The target is phosphopantetheine adenylyltransferase from Lactobacillaceae: MSKRVAVFPGSFDPLTNGHLDIIERASRMFDQLIVAVGTNTGKRPLFSVEEKISMIQAVTAGLPNVSVETISGLTVTFMHEHHATFLIRGLRNDQDFNYERDIANMNRTLAEDVESVFLLAKPENAQISSSILKEIVHFDGDVSAFVPTVVWTHLQEKRQQERQEKN

The starting design is a 77-residue minibinder: MLEFTIRPVNGEYSLEAPMRLEFSNGVSGVGTASEVFNLIKYYLEILLDDDIQREFEELFDRFMAGELEELDFRLVN

Here is the predicted structure of the unmutated complex.
Amino acid sequence: MSKRVAVFPGSFDPLTNGHLDIIERASRMFDQLIVAVGTNTGKRPLFSVEEKISMIQAVTAGLPNVSVETISGLTVTFMHEHHATFLIRGLRNDQDFNYERDIANMNRTLAEDVESVFLLAKPENAQISSSILKEIVHFDGDVSAFVPTVVWTHLQEKRQQERQEKN
Amino acid sequence: MLEFTIRPVNGEYSLEAPMRLEFSNGVSGVGTASEVFNLIKYYLEILLDDDIQREFEELFDRFMAGELEELDFRLVN
């Protein structure tokens, strides 16, 4: 019997409560879920790839069918390599839907065995993105309500390290 | 490294026009210009580099204006 393997890709910089909600819900829908962390090489991410993997592993430790891996190329290629046919994306609003529909349509033409599955964000998670959280953190704001505790702890440690390095 | 080309299927340059997207590893497909643009934007968001995103968007605008017969682009992971 073929296992249903799903992939949830993202930058996870940082991991948010919205991301975790999608991970938990998708883990109950599929036989395996791979959280695929993008290997960002551009401007300064909040966390290294290793830090992101560690934090995601920590919050998913109670989910035995969830694994965390890096992705550095095409999503459809990664999925084929892992025998995954389901691509998980979250939707927050109408603008996300149009954008995500276009991505899904194009991915299907690139790999016809890929099926995109969309999970609607809970209202409390719909207003918060990693980009917004990065801005709040940049201005020393408190984002503890929007991220798992381990992420907030790491954000505070990163902020303290940066202050010490400047001195 | 992500290298790709975008070319019109039937010589039309509108957001609804079919475009062939072809990656250097041989993966290819046809979608509307809008669908192709949004897929590439998704991959560029992974990089978190505003300069690369702006560079692609400017090149895509020129392509859609008919200034280029095809769009060739190189993206570093």

The site combines a helical face of the target, running from Tyr99 to Leu110, with a patch around Leu74 and Thr75 and a loop spanning Thr39 to Lys43. The binder lays its first helix across this surface, while its second and third strands cover target Leu74, Met106 and Leu110. All structures and effects described here are computational predictions, evaluated at the interface, rather than measurements.

## Mutant 1: S28I/E35Y

Binder Ser28, on the third strand, grazes target Thr109 and Leu110. Glu35, on the first helix, hydrogen-bonds to target Asn105 and lies against the like-charged Asp102. The mutant scores far below the starting design. It has no reliable predicted pose, so contacts cannot explain the drop.

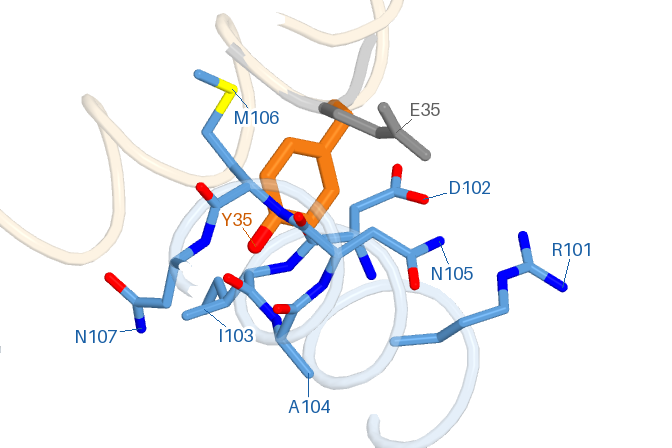
E35Y overlaid on the earlier pose near target Asp102 and Asn105, with the old side chain gray, the new one orange and target residues blue. Each close-up shows one of several predicted models, with close polar atoms joined by dashes; the text counts only contacts that most of the models share.

## Mutant 2: V30S/E35H

Binder Val30 lightly touches target Met106 and Thr109, and Glu35 sits against Asp102 and Asn105. Predicted affinity decreases sharply. His35 rests on target Asp102 and Met106, but binder Ser34 and Asn38 lose their hydrogen bonds to Asp102, and Leu21 leaves Met106. These losses probably outweigh any relief of charge repulsion.

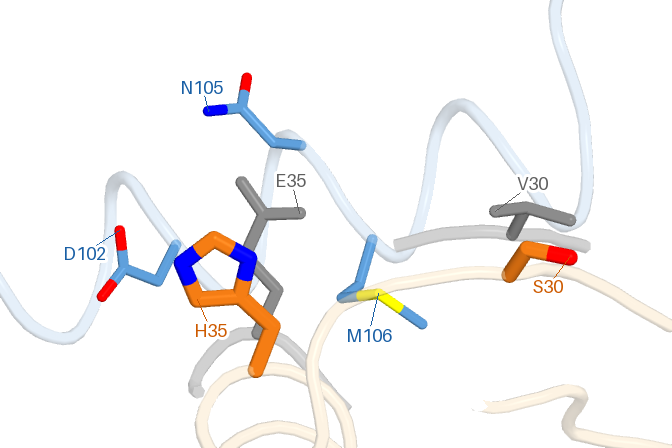
V30S/E35H beside target Asp102, Asn105 and Met106.

## Mutant 3: E35P

Binder Glu35, the neighbour of target Asp102 and Asn105, now changes alone. Predicted affinity is essentially unchanged, and the starting design remains the current lead. Pro35 contacts target Asp102 and Met106. Losing the Asn105 hydrogen bond may be offset by removing the repulsion, and proline is often tolerated near the start of a helix.

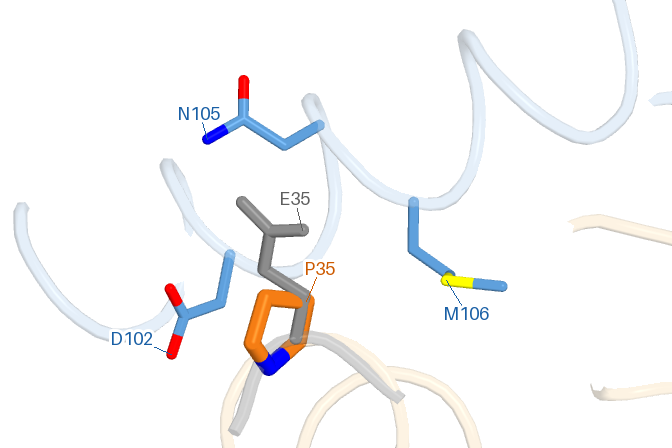
E35P beside target Asp102, Asn105 and Met106.

## Mutant 4: G31F/L39F

Binder Gly31 only brushes target Met106, whereas Leu39 packs against it. This mutant is expected to be a much weaker binder. Both new rings reach target Met106 and Leu110, but binder Leu21 loses Met106 and Ser34 loses its bond to Asp102. The added bulk may crowd an already filled patch.

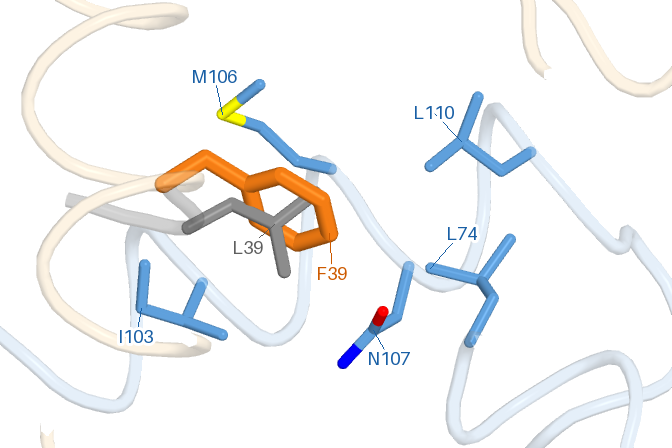
L39F among target Leu74, Ile103, Met106 and Leu110.

## Mutant 5: E35D/N38T

Binder Glu35 and Asn38 both lie against target Asp102, with Asn38 hydrogen-bonding to it. The pair of edits scores far below the current lead. Asp35 keeps the repulsion without the packing, Thr38 contacts target Tyr99 and Ile103, and neither Thr38 nor Ser34 bonds to Asp102. Depriving that carboxylate of partners is a likely cost.

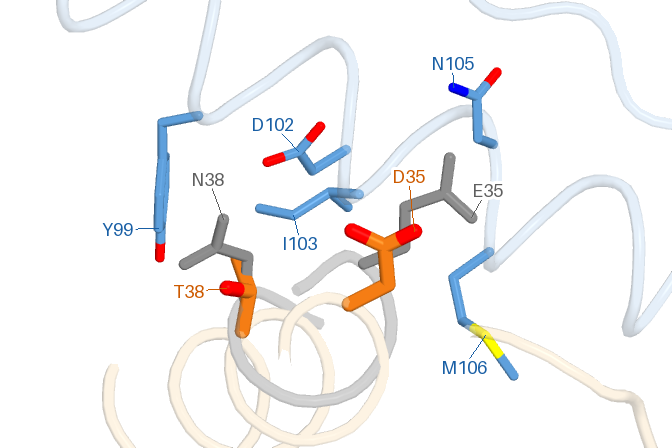
E35D/N38T near target Tyr99, Asp102, Ile103 and Asn105.

## Mutant 6: L21S/V30S

On the binder's sheet, Leu21 rests on target Met106 and Val30 skims it. There is a large decrease in predicted affinity, and no dependable pose emerges. Serines may weaken both the hydrophobic patch and the sheet itself, though there are no contacts to confirm this.

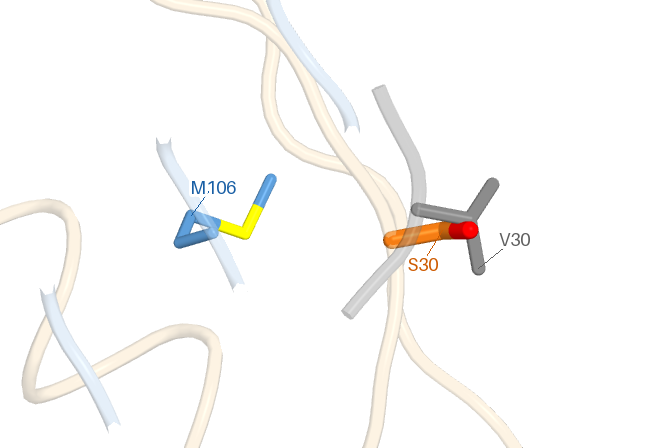
V30S overlaid on the earlier pose beside target Met106.

## Mutant 7: E35W/I46Y

Binder Glu35 contacts target Asp102 and Asn105, while Ile46 just reaches target Gly38, Thr39 and Asn40. A far weaker binder is expected. The mutant cannot be placed with confidence, so crowding by the large rings is only a guess.

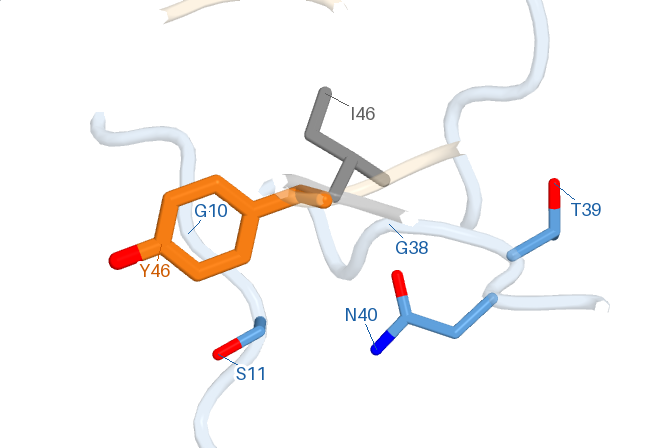
I46Y overlaid on the earlier pose near target Gly10, Ser11 and Gly38 to Asn40.

## Mutant 8: L47F/L48A

Binder Leu47, at the end of the first helix, shares a backbone hydrogen bond with target Gly42, and Leu48 grazes the same loop. Predicted affinity increases, making this the current lead. Phe47 packs against target Ser72 in place of that bond, while Ala48 stays peripheral. The ring's broader surface plausibly helps, but neither edit is tested alone.

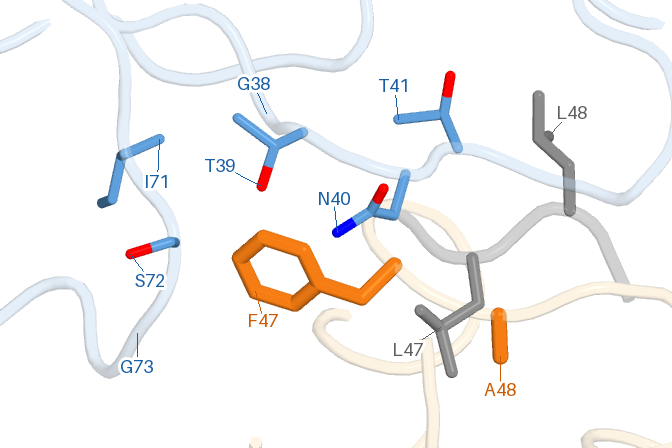
L47F/L48A near target Gly38 to Thr41 and Ile71 to Gly73.

## Mutant 9: F23L/E45S

Binder Phe23 spans target Leu74 and Leu110, and Glu45 hydrogen-bonds to target Tyr99. The mutant scores below the current lead. Leu23 reaches only Leu74, Ser45 has no lasting contact, and binder Tyr42 loses its bond to target Thr75. Both replacements seem too short to do the original jobs.

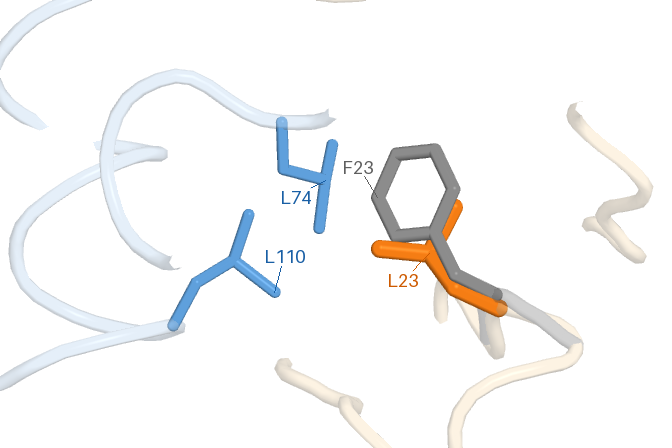
F23L beside target Leu74 and Leu110.

## Mutant 10: L21K/D51P

Binder Leu21 touches target Met106, while Asp51, in the second helix, has no regular partner on the target. Predicted affinity decreases. Neither new residue engages the target, and the sheet's contacts shift, with binder Leu15 meeting Met106 and Phe23 leaving target Leu74. A charge in the hydrophobic patch or a proline in the helix could be responsible.

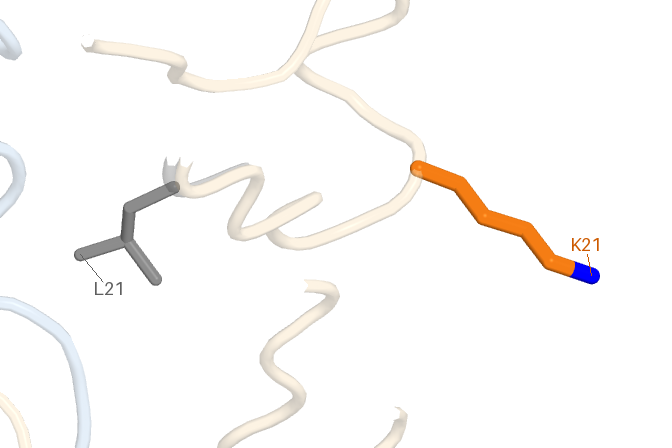
L21K with the old binder overlaid on the new pose and no target residue near enough to draw.

## Mutant 11: G29L

Binder Gly29, on the third strand, lies just within reach of target Met106, Thr109 and Leu110. This single edit scores far below the current lead. Leu29 contacts Met106 and Leu110, but binder Leu21 and Val27 lose their respective contacts with them, and Ser34 no longer bonds to target Asp102. Glycine probably lets the sheet approach closely.

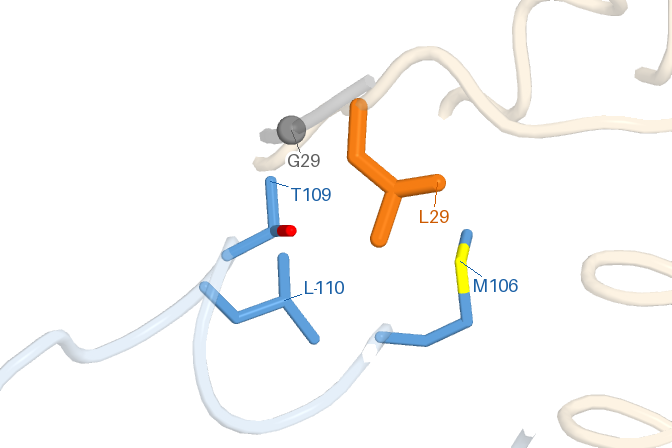
G29L facing target Met106, Thr109 and Leu110.

## Mutant 12: N25M/D49Q

In the binder's loops, Asn25 brushes target Leu74 and Thr77, and Asp49 rests on target Gly42 and Lys43. The result is expected to be a much weaker binder. Met25 finds no stable partner, Gln49 bonds to target Thr39, and binder Tyr42 loses target Thr75 and Arg89. The new loop contact may come at the price of a displaced helix.

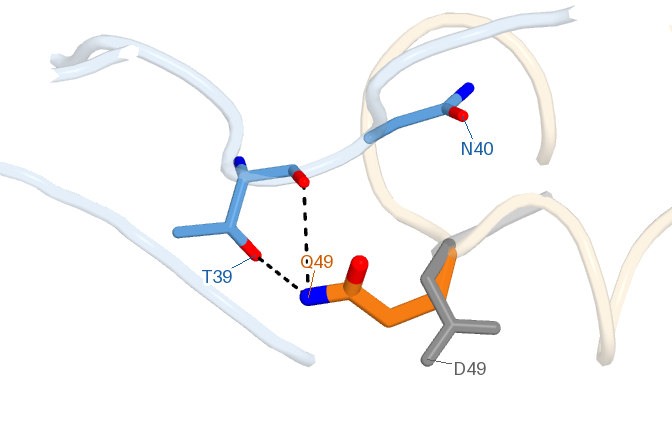
D49Q near target Thr39 and Asn40, with the old binder overlaid on the new pose.

## Mutant 13: L39V/Y42N

Binder Leu39 sits on target Met106, while Tyr42 packs against target Arg89 and Ile103 and bonds to Thr75 and Tyr99. Predicted affinity decreases steeply. No trustworthy pose is available, but shrinking two central side chains would plausibly remove much of the helix's packing.

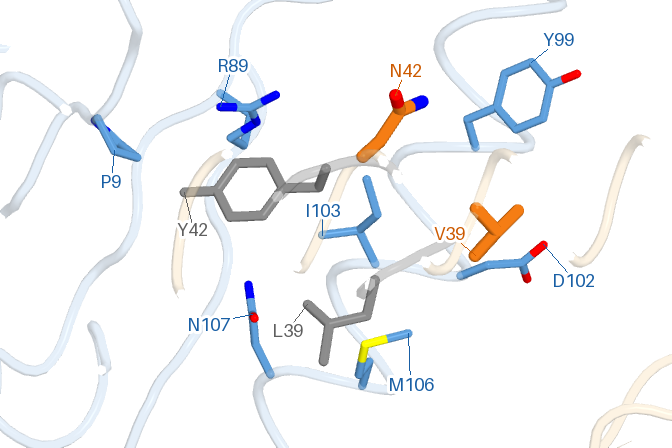
L39V/Y42N with target Pro9, Arg89, Tyr99, Ile103 and Met106.

## Mutant 14: F23Q/L39V

Binder Phe23 covers target Leu74 and Leu110, and Leu39 meets Met106. This combination scores far below the current lead. Val39 still reaches Met106, but Gln23 makes no lasting contact, and binder Leu21 and Val27 lose target Met106 and Leu74, respectively. As with F23L/E45S, thinner hydrophobic cover is a likely cause, although the edits' shares are unknown.

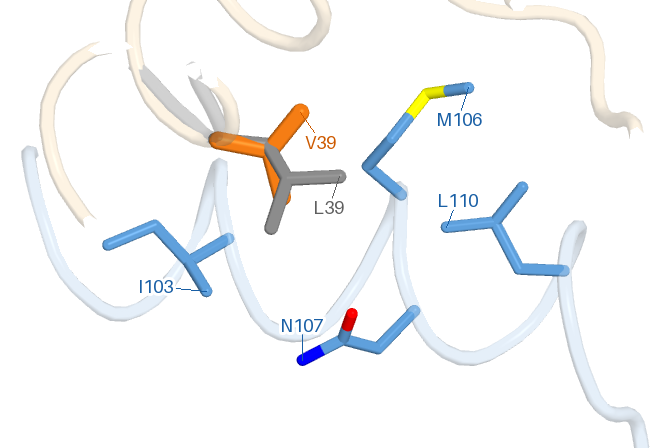
L39V near target Ile103, Met106, Asn107 and Leu110.

## Mutant 15: Y42F/D50E

Binder Tyr42 hydrogen-bonds to target Thr75 and lies against Arg89 and Ile103, while Asp50 has no consistent target contact. The mutant is expected to be a stronger binder and becomes the current lead. Phe42 keeps that packing and adds target Pro9, and binder Ile46 gains target Gly10. Glu50 stays unengaged, which suggests, without isolating the effect, that this pocket prefers a ring with no hydroxyl.

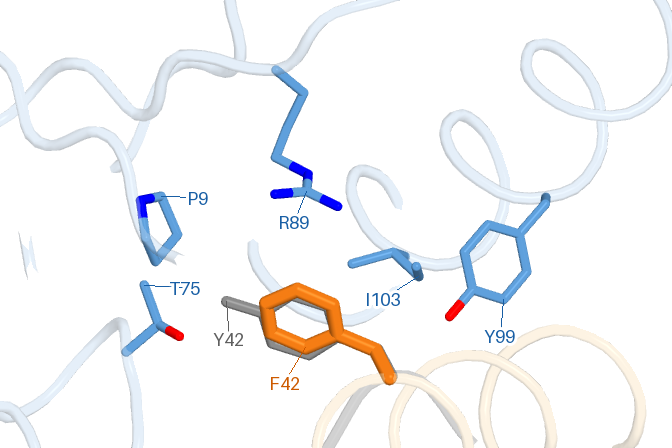
Y42F among target Pro9, Thr75, Arg89, Tyr99 and Ile103.

## Mutant 16: Y43E

Binder Tyr43 contacts target Leu74 and Thr75 and hydrogen-bonds to the Thr75 backbone. The mutant scores above the current lead and replaces it. Glu43 preserves those contacts and also bonds to the Thr75 side chain. Binder Met1, Leu2 and Asn25 gain target Ser72, Leu74 and Thr77, respectively. The carboxylate seems to suit the threonine's donor groups, and its smaller size may let neighbours close in.

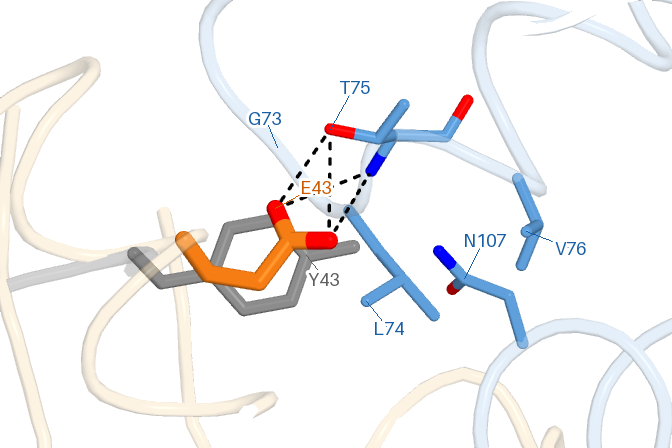
Y43E beside target Gly73 to Val76 and Asn107.

## Mutant 17: D49L/L75M

Binder Asp49 touches target Gly42 and bonds to the backbone of target Lys43, while binder Leu75 has no steady role at the interface. Predicted affinity stays about level, so the edits are not kept. Leu49 rests on target Thr41 and Met75 remains unengaged. The new packing may offset lost hydrogen bonds, including those from binder Phe47 to target Thr41 and binder Asn77 to target Ser72.

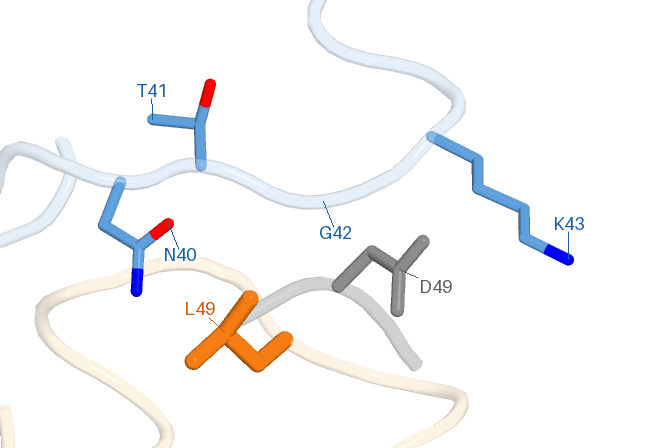
D49L beside target Asn40 to Lys43.

## The final design

The best design carries Y42F/Y43E/L47F/L48A/D50E and is expected to be a much stronger binder than the start, with a confidently predicted interface: MLEFTIRPVNGEYSLEAPMRLEFSNGVSGVGTASEVFNLIKFELEIFADEDIQREFEELFDRFMAGELEELDFRLVN

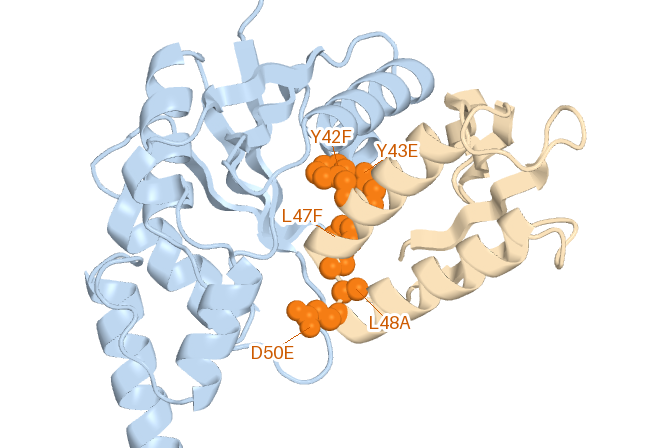
The final complex, with the target pale blue, the binder pale orange and side chains that differ from the start as orange spheres.

## What this target wants

The predictions favor close-fitting hydrophobic cover over target Leu74, Met106 and Leu110, supplied by binder Leu21, Phe23, Val27, Val36 and Leu39. Mutants that make positions 21, 23 or 39 smaller or polar score lower, as do those adding bulk at Gly29 or at Gly31 and Leu39 together.

Along the binder's first helix, the favored set is phenylalanine at 42 against target Pro9, Arg89 and Ile103, glutamate at 43 for target Thr75, and phenylalanine at 47 beside target Ser72. Of these, only Glu43 is tested alone. The best-scoring designs also keep binder Ser34 and Asn38 bonded to target Asp102, and Glu45 bonded to target Tyr99. Binder position 35 tolerates proline, and 49 appears to tolerate leucine. Above all, the predictions argue against edits that gain contacts of their own while dislodging neighbours from target Met106 and Asp102.